Designing a helical minibinder against the sulfurtransferase TusA

A loop cysteine, the residue that carries sulfur in TusA, marks the site studied here on this protein from Gammaproteobacteria. Beside it lie a proline and a helical surface of leucines, a methionine and a phenylalanine, bordered by charged side chains. The binder is an 87-residue minibinder that lays its first and third helices against this surface.

Target sequence: MPDRILDASGLHCPMPLLKTKLELNGMSPGQELEVIATDAGSARDIPAFLKLSSHELMSSSEADGCYHFVIRCGQR

Starting binder sequence: DEEEEETEAVRLIERILERLERRAPDNPDARRILAEVRKALSRLKRARARRRRRAASRETSRSPRRVLEIIDKLIDVVELIERDQRQ

Predicted structure:
Amino acid sequence: MPDRILDASGLHCPMPLLKTKLELNGMSPGQELEVIATDAGSARDIPAFLKLSSHELMSSSEADGCYHFVIRCGQR
Amino acid sequence: DEEEEETEAVRLIERILERLERRAPDNPDARRILAEVRKALSRLKRARARRRRRAASRETSRSPRRVLEIIDKLIDVVELIERDQRQ
Repeated sequence: MPDRILDASGLHCPMPLLKTKLELNGMSPGQELEVIATDAGSARDIPAFLKLSSHELMSSSEADGCYHFVIRCGQR
Repeated sequence: DEEEEETEAVRLIERILERLERRAPDNPDARRILAEVRKALSRLKRARARRRRRAASRETSRSPRRVLEIIDKLIDVVELIERDQRQ
């Protein structure tokens, strides 16, 4: 079970990404955030952002235009 | 593949900025932050161009940190916009 769930379904770029970072900014290292998105551009942008950060992508999946990410919060 | 990641980071910022600029917020703090971000993006692009001439390395950790700081400023804009929309 993740520590937080961000339901960003129906939101378009750049909102899923920005809300993901906002949630992570309020989390402690080691906590997990699940993000749900339906925007294909956001499905590309979230992993790209994570590569620049200390946060870790734990899992990524897609079914029927619904994208799920599990992210472990890292150091700032 | 650091150059490719930096290119993606610049494109990511640019997409976010363009979307938020089109919203034309009435909040003067939001407008000021967007202008600051546009200038910072221009500086990133110029710094990247300079590095291509030098062998160099070694801006990786600094470039990602600056990108993340810029994204945090864009989050501030979203929070201001969403606050102003609240009735």

Nothing here is measured: the structures are computed, and each change in binding reflects how a model rates the mutant's interface. Every mutant is made from the running best and compared with it, beginning with the starting design.

1. In helix 1, the binder's Leu12 rests against the target's Leu17, Asp45 and Phe49. In helix 3, its Asp72 forms a salt bridge with target Lys21 and a hydrogen bond with target Asn25. What happens when L12H+D72Y puts a ring at each position?

Prediction: The mutant binds much more weakly and is set aside. No reliable bound arrangement emerges, so there are no new contacts to inspect. Histidine may be too polar for the patch around Leu17, and tyrosine cannot keep the salt bridge, but either substitution could be responsible.

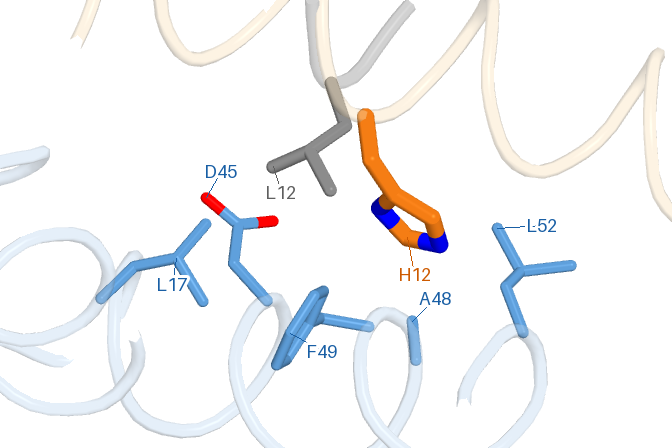
L12H near target Leu17, Asp45, Ala48, Phe49 and Leu52, with the old side chain gray, the new one orange and the target's residues blue. Here and below, any dashes link polar atoms that lie close in one sampled model; some don't hold up in repeat predictions, and the text doesn't count them.

2. L12I changes the same binder leucine, which touches target Leu17, Asp45 and Phe49, into an isomer that branches closer to the backbone. Does the shape matter?

Prediction: Binding is essentially unchanged, and Leu12 stays. Of those target partners, Ile12 keeps only Asp45. Binder Glu5, Glu8 and Pro64 pick up target Lys51, Ala48 and Leu52, respectively, while binder Arg19 leaves target Pro14 and binder Leu68 leaves target Leu52. The gains and losses seem to cancel.

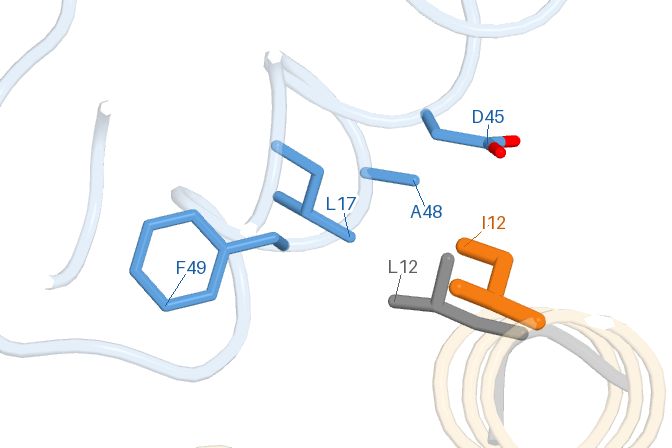
L12I beside target Leu17, Asp45, Ala48 and Phe49.

3. Toward the end of helix 3, binder Glu82 makes a salt bridge with target Lys19. How does the interface respond to the charge reversal E82R?

Prediction: Weaker binding is expected, so Glu82 is retained. Arg82 only grazes target Met15, and binder Arg19 loses its contact with target Pro14. The likely cost is the broken salt bridge, since a positive side chain now stands where the target's lysine had a negative partner.

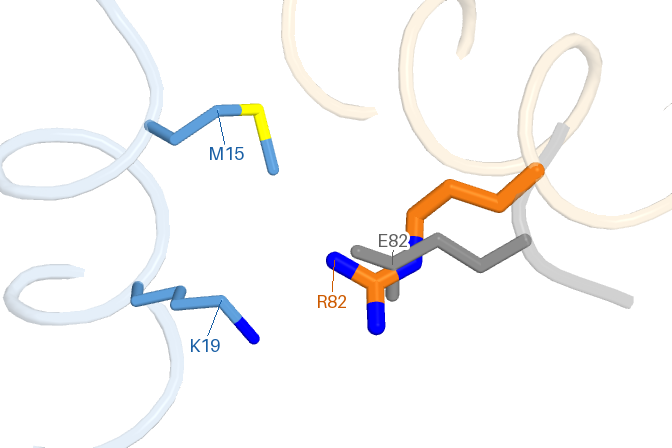
E82R with target Met15 and Lys19.

4. Binder Glu5 brushes target Leu52, and binder Ile16 lies against target Pro14 and Leu18. E5D+I16F shortens the acid and replaces the isoleucine with an aromatic ring. What does this pair do?

Prediction: This mutant binds more tightly and becomes the running best. Phe16 spans target Cys13, Pro14, Leu17 and Leu18, while Asp5 meets target Lys51. Binder Glu8, Pro64 and Leu74 gain contacts with target Ala48, Leu52 and Leu18, respectively, though binder Leu12 loses target Phe49 and binder Leu68 loses target Leu52. A broad, flat ring plausibly covers the nonpolar surface beside the cysteine better than isoleucine does, but its share cannot be separated from that of Asp5.

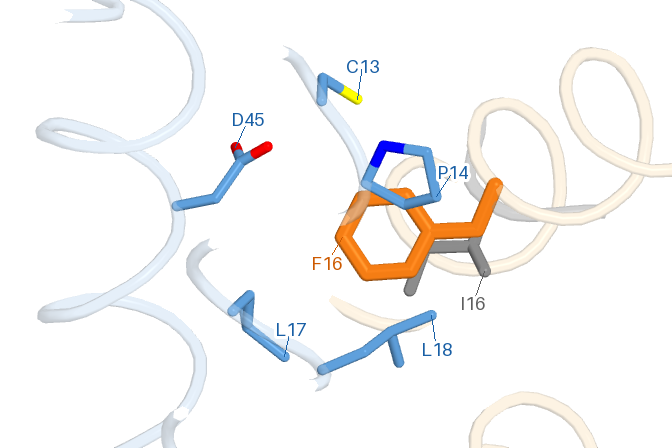
I16F among target Cys13, Pro14, Leu17, Leu18 and Asp45.

5. Binder Leu12 now makes only glancing contact with target Leu17, Asp45 and Ala48. What follows when L12K places a positive charge near that aspartate?

Prediction: Binding becomes far weaker, with no dependable model of the complex, and the substitution is dropped. A nearby acid does not guarantee a salt bridge. Position 12 also faces nonpolar groups, and stripping water from a lysine there may cost more than any pairing repays. Even a lightly touching residue can be restricted in its chemistry.

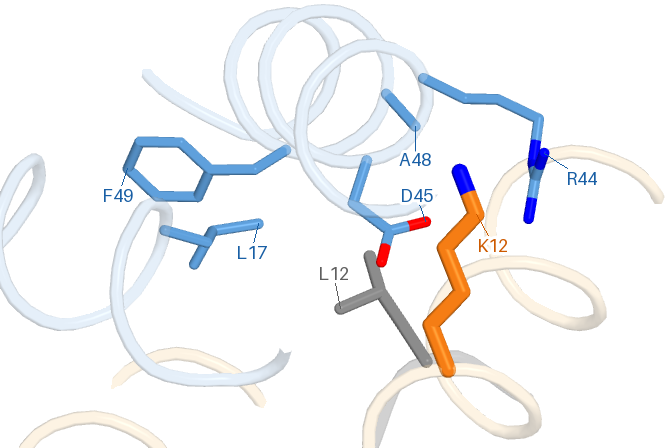
L12K laid onto the earlier design's pose, with target Leu17, Arg44, Asp45, Ala48 and Phe49.

6. Binder Ile71 leans on target Lys21, while binder Glu82 touches target Met15 and pairs with target Lys19. How does I71M+E82K fare, with a flexible nonpolar chain at the first position and a base at the second?

Prediction: The pair binds much more weakly and is discarded, and the model finds no convincing placement for it. Lys82 repeats the kind of charge reversal that was unfavorable with arginine, which makes it a reasonable suspect. The loss is larger this time, however, so Met71 may contribute too.

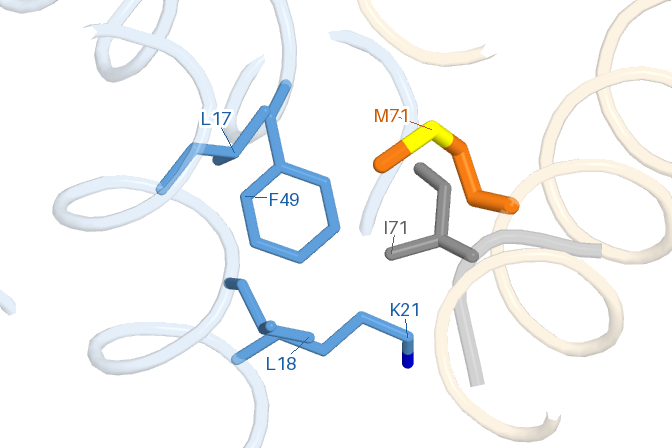
I71M next to target Leu17, Leu18, Lys21 and Phe49.

7. Binder Arg15 has mixed surroundings: it forms a salt bridge with target Asp45 but sits close to the like charge of target Arg44. R15Y removes both the attraction and the repulsion. Which way does the balance go?

Prediction: It goes toward far weaker binding, and Arg15 stays. The mutant has no trustworthy bound structure. The pairing with Asp45 probably outweighs the repulsion from Arg44, although a rigid ring might also fit poorly in the space used by a flexible arginine.

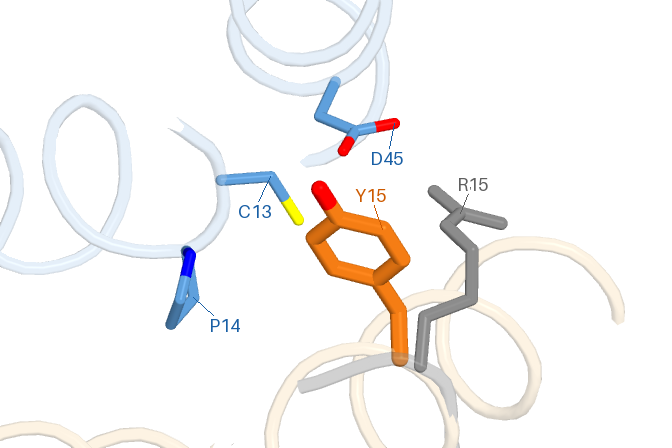
R15Y laid onto the earlier design's pose, with target Cys13, Pro14 and Asp45.

8. Binder Arg48 lies in helix 2 and has no lasting contact with the target. What comes of making it nonpolar with R48I?

Prediction: Tighter binding is computed, and this mutant takes over as the running best. Ile48 does not engage the target either, and the only change at the interface is that binder Ala9 loses target Leu52. The contacts do not explain the gain. An effect on the binder's own fold is possible, but that is conjecture.

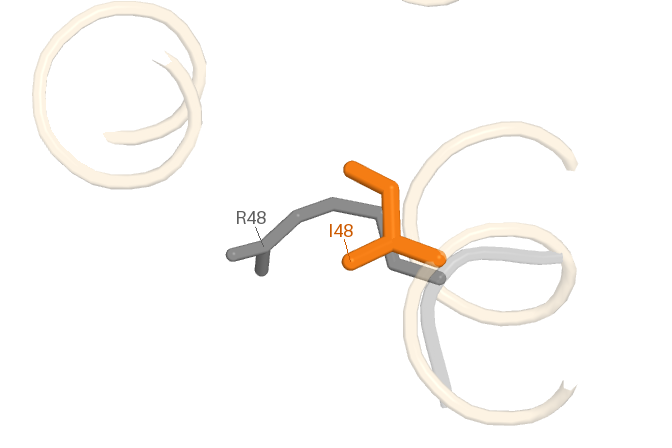
R48I in the binder, with no target residue close enough to be drawn.

9. Thr60 sits in a binder loop and likewise makes no consistent contact with the target. Does the longer, positively charged side chain of T60K make a difference?

Prediction: The mutant binds about as well as the running best and is not adopted. Lys60 finds no regular partner on the target. Binder Ala9 regains target Leu52, a contact that seems to count for little.

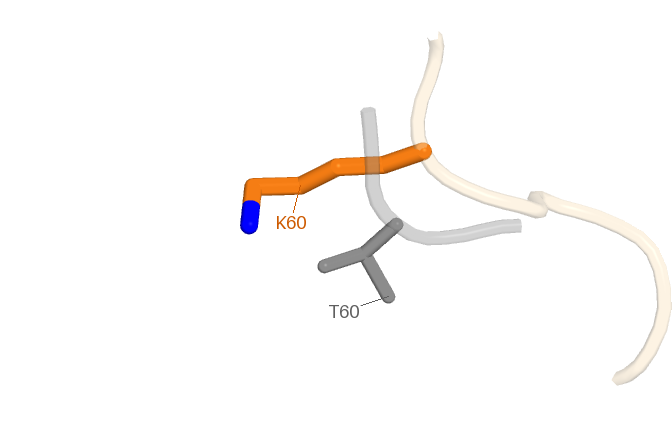
T60K in the binder, with no target residue near enough to show.

10. Binder Asp5 lightly touches target Lys51, and binder Phe16 covers target Cys13, Pro14, Leu17 and Leu18. What is the effect of D5N+F16W, which neutralizes the acid and enlarges the ring?

Prediction: A large loss of binding results, and neither substitution is kept. The complex is too uncertain for its contacts to be read. Tryptophan may be too bulky for the space that phenylalanine occupies, though the loss of negative charge near Lys51 could also matter.

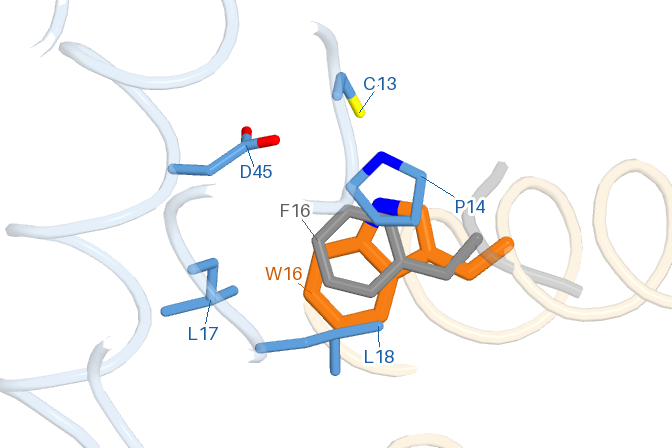
F16W among target Cys13, Pro14, Leu17, Leu18 and Asp45.

11. At this stage binder Leu12 rests on target Asp45, and binder Ile71 on target Lys21. L12M+I71L keeps both positions nonpolar but alters their shapes. How does the target receive them?

Prediction: The mutant binds more tightly and is the new running best. Met12 reaches target Leu17 as well as Asp45, and Leu71 touches target Leu17, Leu18 and Phe49 in addition to Lys21. Binder Phe16 also gains target Asp45. The two helices appear to close more snugly around Leu17, perhaps because methionine is flexible and leucine carries its bulk farther from the backbone than isoleucine. The credit belongs to the pair.

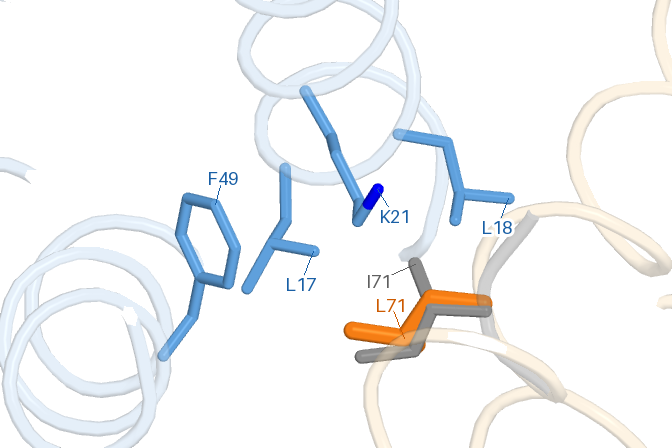
I71L beside target Leu17, Leu18, Lys21 and Phe49.

12. Binder Leu68 nestles against target Lys21, Phe49 and Ser53, and binder Leu74 against target Leu18. What happens when L68D+L74Q makes both polar, with an acid near the lysine?

Prediction: Binding weakens, so both leucines remain. Asp68 does form a salt bridge with Lys21, but it gives up Phe49 and Ser53. Gln74 still touches Leu18, and binder Asp5 settles against target Lys51. The new ion pair apparently cannot make up for reduced nonpolar packing at one or both positions, perhaps because binder Asp72 already partners Lys21.

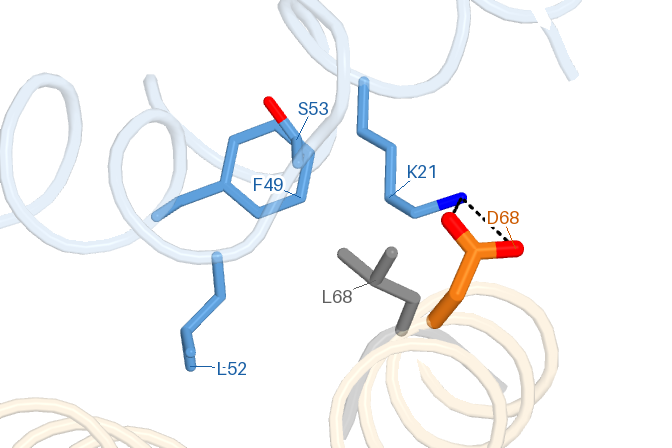
L68D with target Lys21, Phe49, Leu52 and Ser53.

13. Binder Glu79, in helix 3, just skims target Leu22. E79Q removes its charge while preserving its size. Does the interface notice?

Prediction: There is no appreciable change in binding, and Glu79 is left in place. Gln79 sits more fully against Leu22, without evident benefit. Unlike Glu82, this glutamate has no salt bridge to the target, which may be why its charge is dispensable.

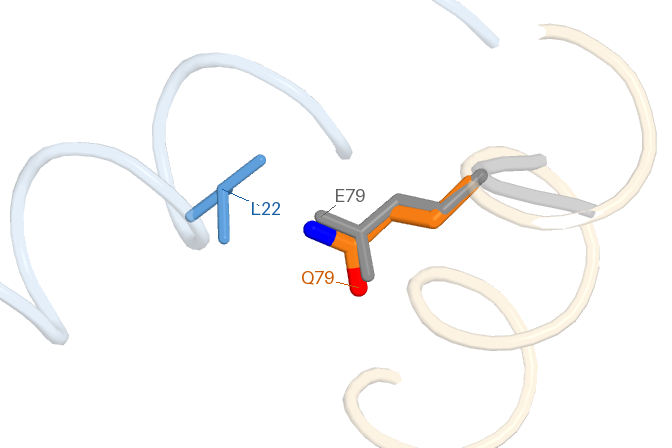
E79Q next to target Leu22.

14. Binder Phe16 contacts target Cys13, Pro14, Leu17, Leu18 and Asp45, while binder Asp72 bonds with target Lys21 and Asn25. F16H+D72N offers a smaller, more polar ring and a neutral amide. How do these near likenesses perform?

Prediction: They bind more weakly, and the running best stands. His16 keeps the other partners but loses Leu18, and Asn72 hydrogen-bonds to Lys21 and Asn25 without a salt bridge. Binder Met12 gains target Phe49, while binder Leu71 loses target Leu17. Poorer nonpolar coverage, the missing charge or both could account for the decline.

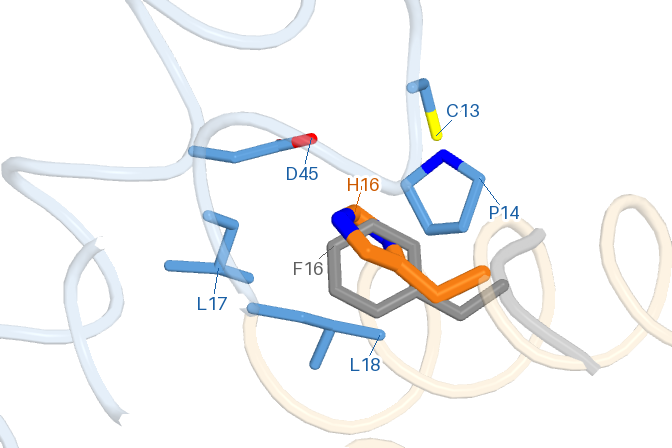
F16H among target Cys13, Pro14, Leu17, Leu18 and Asp45.

15. Binder Asp26 lies in a loop and has no persistent partner on the target. What does removing its side chain with D26G do?

Prediction: Binding stays about level, and the substitution is not carried forward. Gly26 makes no stable target contact either, and the loop presumably accommodates the extra flexibility.

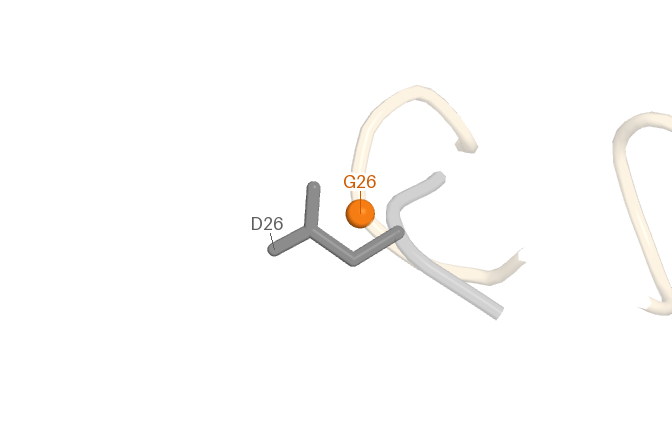
D26G in the binder, with no target residue close enough to appear.

16. Binder Glu36 also has no regular contact with the target, but it sits within helix 2. What is the result of E36G, given that glycine tends to loosen helices?

Prediction: This mutant binds much like the running best, which keeps Glu36. Gly36 does not engage the target. Any cost to the helix seems not to reach the modelled interface, though that says little about the stability of the binder itself.

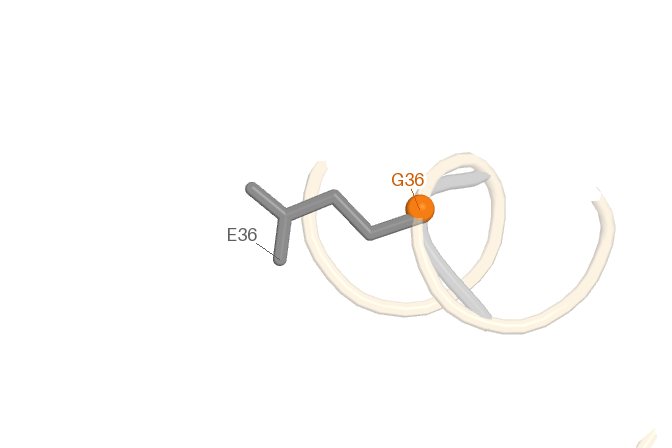
E36G in the binder, with no target residue within drawing range.

The best design overall is mutant 11, which carries E5D+L12M+I16F+R48I+I71L. It is predicted to bind much more tightly than the starting design, and its interface is modelled with confidence.

Final binder sequence: DEEEDETEAVRMIERFLERLERRAPDNPDARRILAEVRKALSRLKRAIARRRRRAASRETSRSPRRVLEILDKLIDVVELIERDQRQ

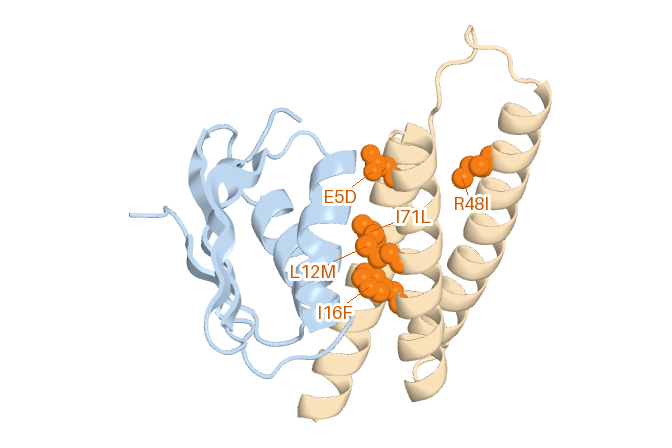
The whole final complex, with the target pale blue, the binder pale orange and the side chains that differ from the start shown as orange spheres.

The predictions favor a well-fitted nonpolar center over the target's Pro14, Leu17, Leu18 and Phe49. On binder helix 1, that means phenylalanine at position 16, beside target Cys13, and an uncharged, nonpolar side chain at position 12, methionine in the best design. On helix 3, leucines at 68, 71 and 74 complete the patch, along with the untested Ile75. Several of these preferences rest on paired substitutions, and the benefit of binder Ile48, away from the interface, remains unexplained.

Around that center, the predictions favor complementary charges: binder Arg15 for target Asp45, binder Glu82 for target Lys19 and, with less direct evidence, binder Asp72 for target Lys21 and binder Asp5 for target Lys51. They argue against lysine at binder position 12, tyrosine in place of Arg15 and a positive charge at 82. Paired substitutions also suggest avoiding tryptophan or histidine at 16, and not giving up the leucines at 68 and 74 for polar residues, even when doing so adds a salt bridge.